The hard part of this site is its mixed character. A strip of greasy side chains on neighboring strands offers water-excluding contact, but lysines and small polar residues crowd around it. A binder has to cover the grease without leaving charges unpaired or putting like charges together. The target is a DUF2442 domain-containing protein from an unclassified Flavobacterium, and the binder is a nanobody.

Target: MLLKVNKILGISAFAVLCEMNNGAKRKIEILPLLTNHKHLKGIEKLKIKSVFNQVSIGLMGELYWKNIIISKSAEILDYDISPEFIYYNGVPID

Starting nanobody: QVQLVESGGRLVQTGGSLRLSCAASGDISNILLLGWFRQAPGKEREFVAAIDVDDGDTYYADSVAGRFTISRDNAKNTVALQMNSLKPEDTAIYYCAAIVDLPGDRLTMYWGQGTQVTVSS

A model of the two together, with the target as the first chain:
């Protein structure tokens, strides 16, 4: 089964609560991930609550934040997180 | 809201030089990056050069590296593009662009209306 985020159940203190298409529920903490991506220009925008709260589900079932990253050719890009990462690294919630 | 006004586009001969200027106004305190794009007839708009407002790092497309220089006057929020060794393939409308980080919002991009550069053989 190809994993997808089915819906966002809520947002809490820079974590996203997700229901996966296999019925699993996960809380994924985002701020620790940003230390692995601090080389991405613009990533600090995710530390702003009003920006963080704009998280969405993409066409491939990923979580994404629109218009966060600046490329080296001055393009504005999205930041996204795969459904697989959410499922295996998120904290199960009941 | 950011407004960008370009100036300096004109007709020049191959091998010539030209300096473009762009003045930013409005909500300019949150500009992260200023730069230039261009669009030749029948082609998609392409990146030319950019400067990071914070650290001053510059970025260039391969097609202009070594011939074009971007610079910024922090006091006036202006950016300039010095274009040397101009070729007919540099003919395009040149657009000033700004990437803006408004507090509590996502990144957005603002564009000028463009200035025409024509390089004749």
């Amino acid at each position: 089964m190809l994993l997808k985020v089915n819906k966002i159940l809520g947002i809490s203190a820079f974590a996203v609560l997700c229901e996966m298409n296999n019925g699993a529920k996960r809380k994924i903490e985002i701020l620790p991930l940003l230390t692995n991506h601090k080389h991405l220009k613009g990533i600090e925008k995710l530390k702003i609550k009003s920006v963080f709260n704009q998280v969405s589900i993409g066409l491939m079932g990923e979580l994404y934040w629109k218009n966060i990253i600046i490329s080296k050719s001055a393009e504005i890009l999205d930041y996204d997180i795969s459904p697989e990462f959410i499922y295996y690294n998120g904290v199960p919630i009941d | 809201q950011v407004q960008l006004v370009e100036s300096g586009g004109r007709l020049v001969q191959t091998g010539g030089s030209l300096r473009l200027s762009c003045a930013a106004s409005g909500d300019i305190s949150n500009i992260l990056l200023l730069g230039w794009f261009r669009q030749a007839p029948g082609k998609e708009r392409e990146f030319v050069a950019a400067i990071d407002v914070d650290d001053g790092d510059t970025y260039y497309a391969d097609s202009v590296a070594g011939r074009f220089t971007i610079s910024r006057d922090n006091a006036k929020n202006t950016v300039a593009l010095q274009m040397n060794s101009l070729k007919p393939e540099d003919t395009a409308i040149y657009y000033c662009a700004a990437i803006v980080d408004l507090p509590g919002d996502r990144l957005t991009m603002y564009w000028g209306q463009g200035t025409q550069v024509t390089v004749s053989s």

Residues are numbered sequentially along each chain, not by an antibody scheme. Structures and outcomes here are all computed: each effect is a structure prediction model's estimate of the interface, with no experiment behind it, so whether any of these designs really binds is unknown.

On the target, the greasy strip is Ile68, Ile70, Ala74 and Ile76, with Ile48 and Val51 nearby. Around it lie Lys41, Lys45, Lys66 and Lys72, plus the polar Ser50, Gln54 and Asn67. In the starting pose, the binder's CDR3 does most of the work, with CDR1, CDR2 and two framework phenylalanines helping. Each step below tries a swap on the running best.

**Step 1: Arg106Ser**

Arg106 is in the binder's CDR3, where it hydrogen-bonds to target Gln54 and lies against Gln54 and Lys66. The swap puts a short, neutral side chain there.

Carrying Arg106Ser, the binder is probably a stronger binder than the starting design, so the swap is kept. Ser106 now rests against Asn67 instead. A likely reason is charge: arginine and Lys66 are both positive, and serine ends that repulsion.

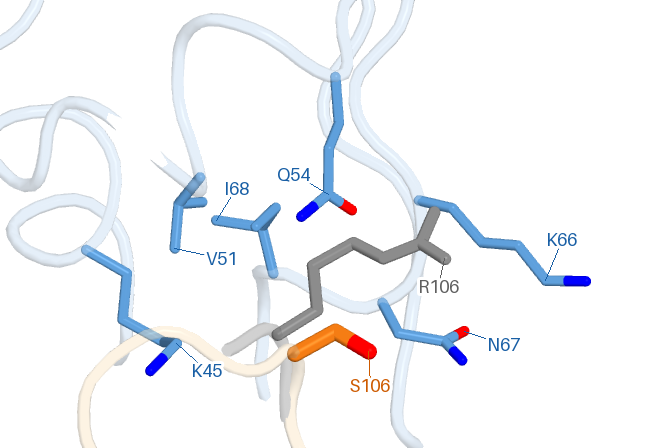
Arg106Ser in close-up, with the old side chain gray, the new one orange and target residues, including Gln54, Lys66 and Asn67, in blue. In every panel, a dashed line is a polar contact in that particular model; the discussion ignores those that don't recur across predictions.

**Step 2: Leu33Val/Asp101Phe**

Leu33, in CDR1, has only slight contact with target Ile70 and Ala74. Asp101, in CDR3, forms a salt bridge with Lys45.

Leu33Val/Asp101Phe is likely an improvement, and it becomes the running best. Val33 sits against Lys41 and Ile70, while Phe101 gives up the salt bridge to cover Lys45, Ile48 and Val51. Binder Asp54 also gains a salt bridge with Lys41. Greasy contact may repay the lost ion pair, though the two swaps can't be separated here.

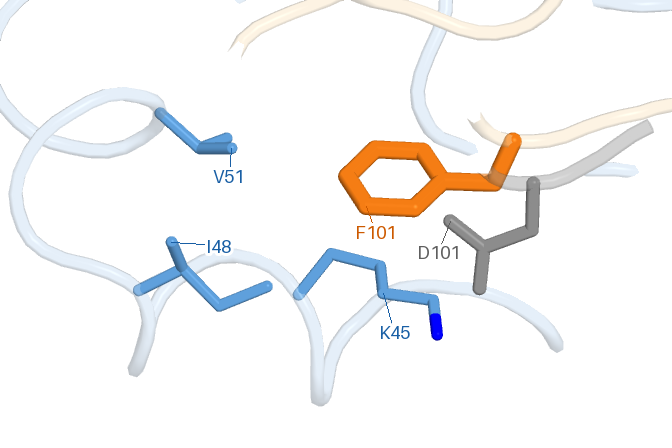
Asp101Phe in close-up, with target residues Lys45, Ile48 and Val51.

**Step 3: Val33Thr/Gly104Ser**

Val33 touches Lys41 and Ile70. Gly104, in CDR3, hydrogen-bonds through its backbone to Gln54. Both swaps add a hydroxyl.

Val33Thr/Gly104Ser on the target: probable impairment, and a large one. The running best stays. The model no longer finds a placement it trusts, so there are no new contacts to read. Threonine is close to valine in size but more polar, which may suit Ile70 poorly; serine's share is unknown.

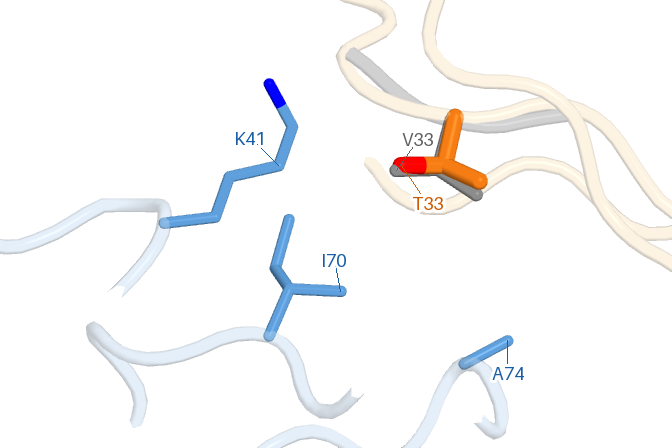
Val33Thr laid onto the earlier design's pose, near target residues Lys41, Ile70 and Ala74.

**Step 4: Tyr59Asn/Ser106Gly**

Tyr59, in CDR2, lies on target Lys72. Ser106 is the residue from step 1, resting on Asn67. Both swaps shrink the side chain.

It is the Tyr59Asn/Ser106Gly variant whose binding to the target is assessed here, and that binding is predicted to be stronger than that of the running best. Both swaps carry forward. Asn59 keeps its contact with Lys72, Gly106 just grazes Asn67, and Asp54 loses its salt bridge with Lys41. None of this explains the gain.

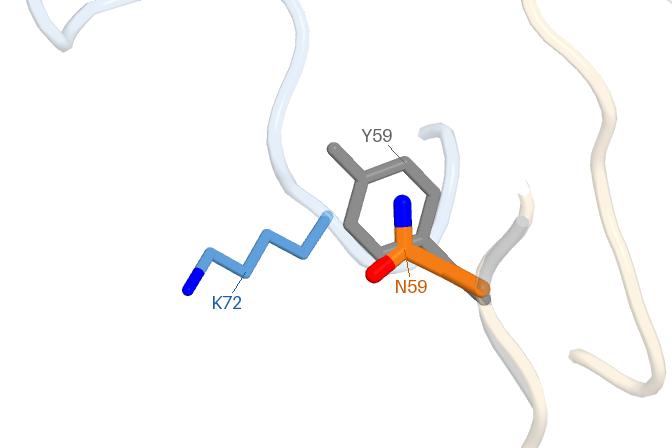
Tyr59Asn in close-up beside target residue Lys72.

**Step 5: Ile99Val/Phe101Tyr**

Ile99, in CDR3, nestles against target Ile70, Ala74 and Ile76. Phe101 covers Lys45, Ile48 and Val51. The swaps look conservative: one methylene less, one hydroxyl more.

Ile99Val/Phe101Tyr, compared with the running best, is predicted to reduce affinity for the target by a wide margin, and it is dropped. Val99 loses Ala74, Tyr101 keeps only Lys45, and framework Phe47 also comes away from Ala74. The shrinking greasy contact is a plausible cause, with the blame unassigned between the two.

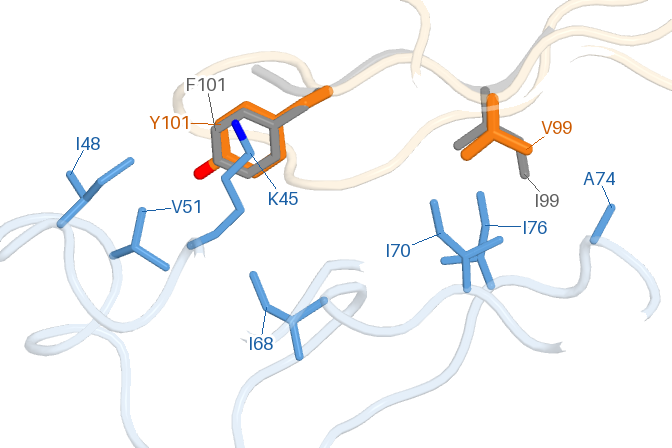
Ile99Val and Phe101Tyr in close-up, with target residues including Lys45, Ile48, Ile70, Ala74 and Ile76.

**Step 6: Leu32Trp**

Leu32, in CDR1, touches target Ile70. Tryptophan is much larger and aromatic.

Taken on its own, Leu32Trp appears in the model to disfavor binding, so Leu32 stays. Trp32 actually reaches more of the target, touching Gly42 and Lys45 as well as Ile70. The contact list therefore doesn't explain the loss.

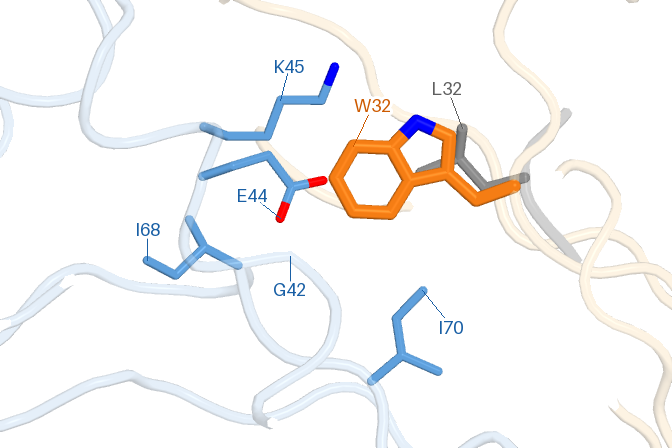
Leu32Trp in close-up, with target residues including Gly42, Lys45 and Ile70.

**Step 7: Leu107Phe**

Leu107, in CDR3, lies along the greasy strip, touching target Asn67, Ile68, Ile69, Ile70 and Ile76. Its backbone also hydrogen-bonds with the backbone of Asn67.

Carrying Leu107Phe, the binder is probably a stronger binder than the running best, and takes its place. Phe107 keeps the backbone bond and the four isoleucines, and adds Gly42 and Lys45. Binder Met109 now meets Ile76, though Leu32 lets go of Ile70. The larger aromatic ring probably helps by covering more of the strip.

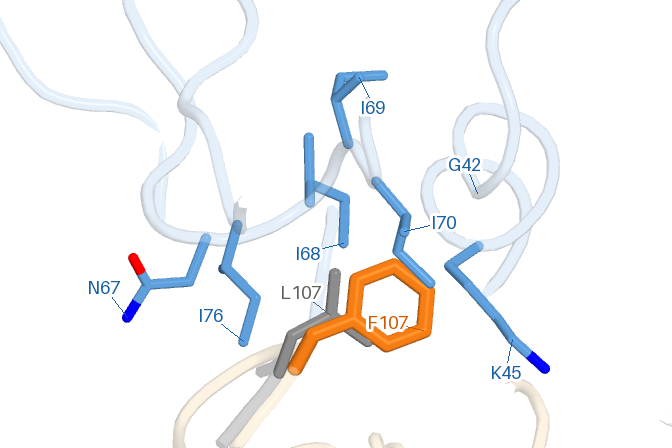
Leu107Phe in close-up, with target residues including Gly42, Lys45, Ile68, Ile70 and Ile76.

**Step 8: Asn59Asp/Phe107Lys**

Asn59 touches target Lys72, and Phe107 covers the isoleucine strip. The first swap brings in a negative charge, the second a positive one.

Asn59Asp/Phe107Lys is likely a setback, and a large one; the running best is unchanged. The predicted complex loses its definition, leaving no reliable contacts. A charged lysine among isoleucines, with Lys45 close by, is a reasonable suspect, but Asn59Asp isn't tested separately.

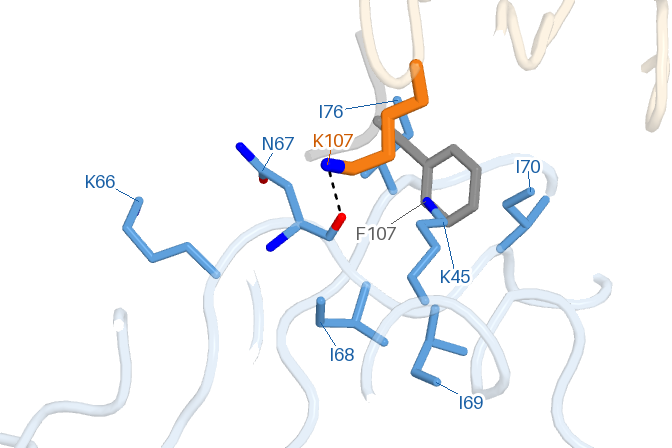
Phe107Lys in close-up, with target residues including Lys45, Ile68, Ile70 and Ile76.

**Step 9: Asp105Ser/Thr108Glu**

Both residues are in CDR3. Asp105 hydrogen-bonds through its backbone to target Asn67, and Thr108 has slight contact with Ile76.

Asp105Ser/Thr108Glu on the target: probable wash. The swaps aren't carried forward. Ser105 loses the hydrogen bond and has only faint contact with Gln54, Lys66 and Asn67, while Glu108 still just reaches Ile76. Neither side chain had much contact to lose, which may be why little changes.

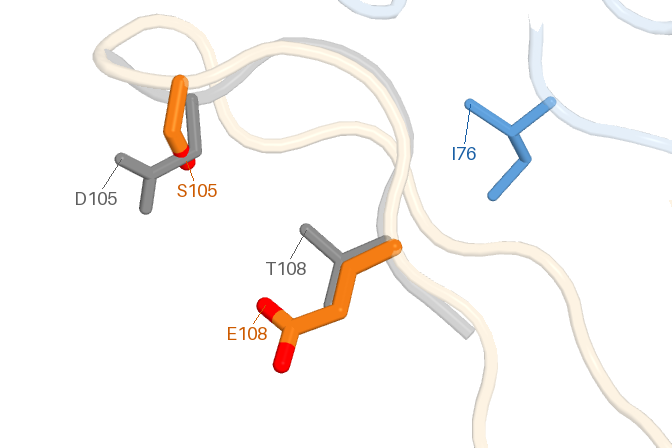
Asp105Ser and Thr108Glu in close-up near target residue Ile76.

**Step 10: Asp52Glu/Phe101Gln/Phe107Arg**

Asp52, in CDR2, forms a salt bridge with target Lys41. Phe101 now covers Lys45 and Ile48, and Phe107 the isoleucine strip.

It is the Asp52Glu/Phe101Gln/Phe107Arg variant whose binding to the target is assessed here, and that binding is predicted to be far weaker than that of the running best, which stands. The model gives no dependable pose. Replacing two aromatics with polar or charged side chains probably costs greasy contact; Asp52Glu can't be judged from this mix.

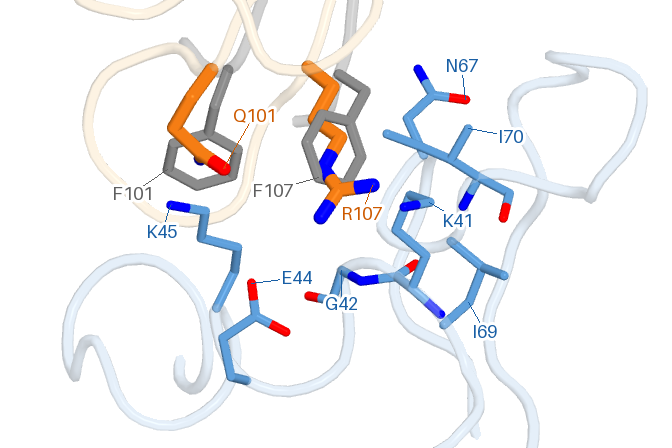
Phe107Arg and Phe101Gln laid onto the earlier design's pose, with target residues including Lys41, Lys45 and Ile70.

**Step 11: Asn59Asp/Gly104Val/Phe107Asp**

Asn59 is on target Lys72, Gly104 is just within reach of Gln54, and Phe107 is on the isoleucine strip.

Asn59Asp/Gly104Val/Phe107Asp, compared with the running best, is predicted to reduce affinity for the target severely, and is discarded. Again no trustworthy interface forms. Aspartate at 107 would set a charge against isoleucines, a likely contributor, but three changes are tangled together.

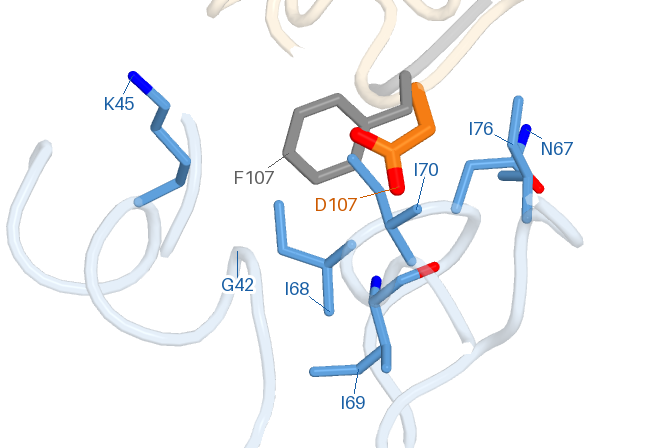
Phe107Asp laid onto the earlier design's pose, with target residues including Lys45, Ile68, Ile70 and Ile76.

**Step 12: Leu32Ala/Pro103Gly/Gly104Asn**

Leu32 now only grazes target Lys45. Pro103, in CDR3, hydrogen-bonds through its backbone to Gln54, and Gly104 has slight contact with the same residue.

Taken as a set, Leu32Ala/Pro103Gly/Gly104Asn appears in the model to favor binding, and becomes the running best. Asn104 hydrogen-bonds to Ser50 and rests on Ser50 and Gln54. Ala32 and Gly103 make only slight contacts, and Asp105 loses its bond to Asn67. A polar side chain facing polar neighbors may be what helps, though no single swap is isolated.

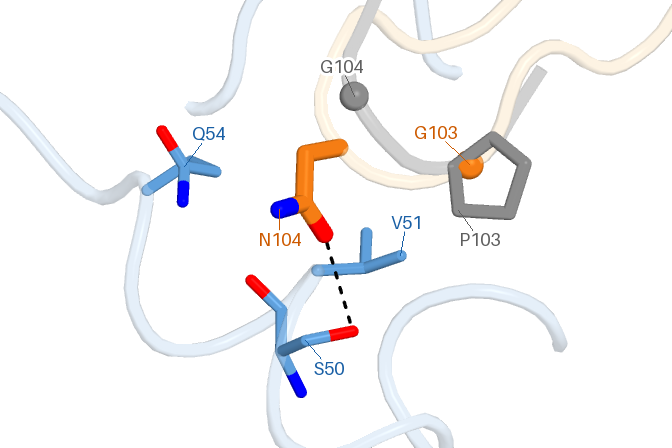
Gly104Asn and Pro103Gly in close-up, with target residues Ser50, Val51 and Gln54.

**Step 13: Val33Ala**

Val33 touches target Lys41 and Ile70. Alanine is also nonpolar, only smaller.

Carrying Val33Ala, the binder is probably a much weaker binder than the running best, so Val33 stays. The pose can't be placed with confidence. With only one swap, the loss belongs to this position, and alanine's smaller greasy surface is the likely reason.

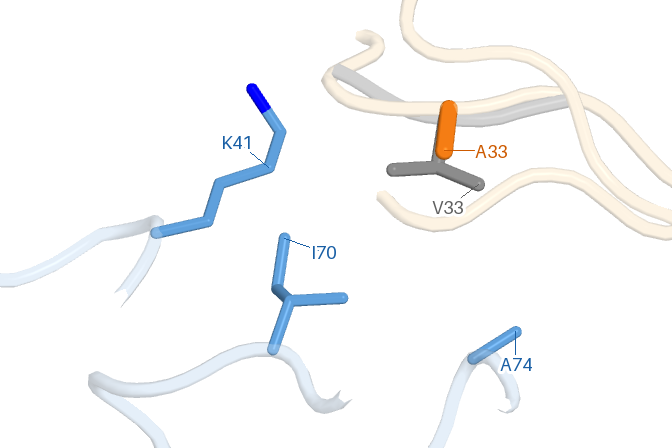
Val33Ala laid onto the earlier design's pose, near target residues Lys41, Ile70 and Ala74.

**Step 14: Val33Asp/Phe107Asn**

Val33 is on target Lys41 and Ile70, and Phe107 is on the isoleucine strip. Aspartate could in principle pair with Lys41.

Val33Asp/Phe107Asn is likely a setback, again a large one, and nothing is carried forward. No credible pose emerges. Both swaps trade greasy side chains for polar ones near isoleucines, which probably outweighs any attraction to Lys41.

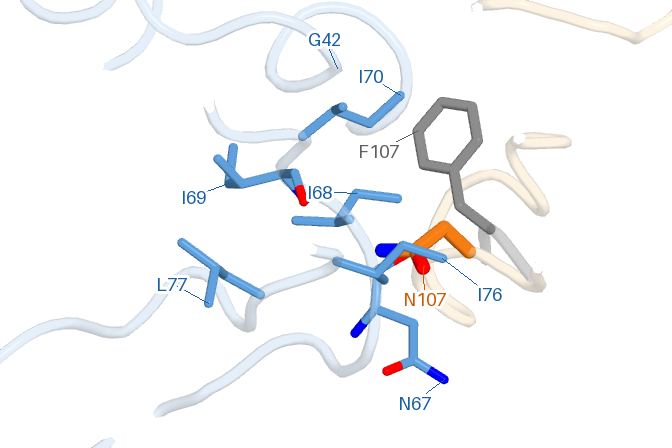
Phe107Asn laid onto the earlier design's pose, with target residues including Asn67, Ile68, Ile70 and Ile76.

**Step 15: Val33Leu/Phe101Asp/Gly106Arg**

Val33 and Phe101 keep the contacts already described, and Gly106 lightly meets target Lys66, Asn67 and Ile68. All three swaps restore the starting residues.

Val33Leu/Phe101Asp/Gly106Arg on the target: probable impairment, and a large one. The running best holds. The model is again unsure of the pose. Losing Phe101's greasy surface and returning a positive charge near Lys66 both fit the result, but their shares are unknown.

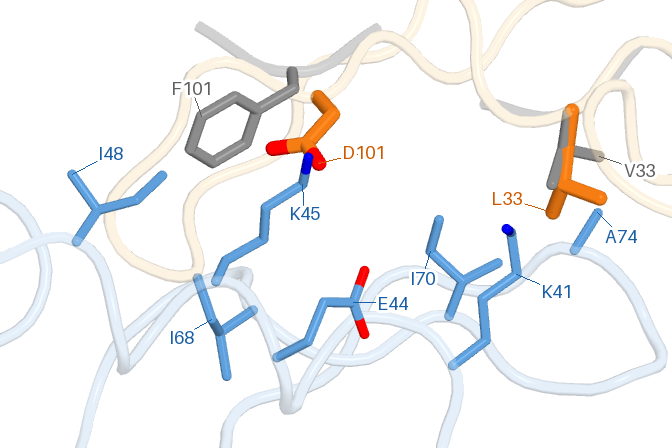
Val33Leu and Phe101Asp laid onto the earlier design's pose, with target residues including Lys41, Lys45, Ile48 and Ile70.

**Step 16: Ile99Ala/Asn104Asp/Phe107Met**

Ile99 touches target Ile70, Ala74 and Ile76. Asn104 hydrogen-bonds to Ser50, and Phe107 covers the strip.

It is the Ile99Ala/Asn104Asp/Phe107Met variant whose binding to the target is assessed here, and that binding is predicted to be weaker than that of the running best, so it is rejected. Ala99 keeps only Ile70, Asp104 holds Ser50 but leaves Gln54, and Met107 loses Gly42 while regaining Asn67. Reduced greasy contact at 99 is a likely part of it.

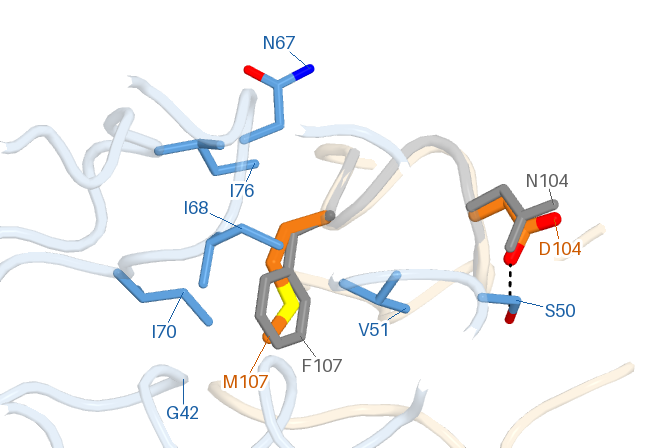
Phe107Met and Asn104Asp in close-up, with target residues including Ser50, Asn67, Ile68, Ile70 and Ile76.

**Where it ends up**

The best design overall is the one from step 12, predicted to be a far stronger binder than the start.

Final nanobody: QVQLVESGGRLVQTGGSLRLSCAASGDISNIAVLGWFRQAPGKEREFVAAIDVDDGDTNYADSVAGRFTISRDNAKNTVALQMNSLKPEDTAIYYCAAIVFLGNDGFTMYWGQGTQVTVSS

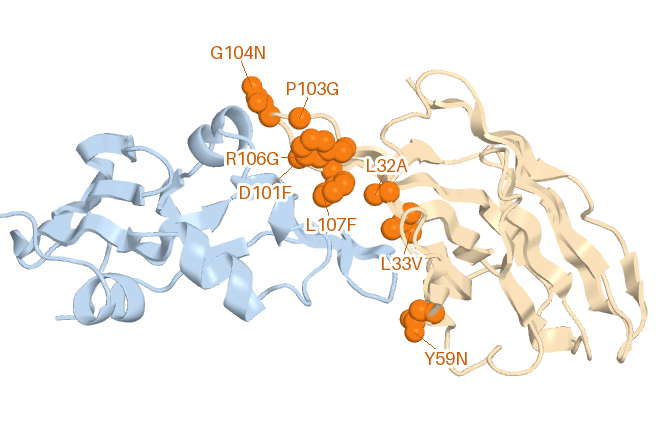
The whole final complex, with the target pale blue, the binder pale orange and the side chains that differ from the start shown as orange spheres.

**What this target wants from a binder**

The predictions favor a greasy CDR3 core. Position 107 wants a large aromatic: phenylalanine beats leucine in a clean single swap, and every variant with a polar or charged residue there fares far worse, though always alongside other changes. Phe101 and Ile99 seem to want their full greasy surface, since even the tyrosine and valine pair does badly.

Position 33 wants valine. Alanine alone fails; threonine, aspartate and leucine also appear in losing sets, where the blame is shared.

Around the edge, polarity has its place. Asp52 pairs with Lys41 in the final pose, as does Asp54, and Asn59 hydrogen-bonds to the backbone of Lys72. Asn104 suits Ser50 and Gln54, though its benefit was never isolated.

What to avoid is charge or polarity against the isoleucines, arginine at 106 beside Lys66, and tryptophan at 32. That last case also carries a caution: more contacts don't guarantee a better prediction.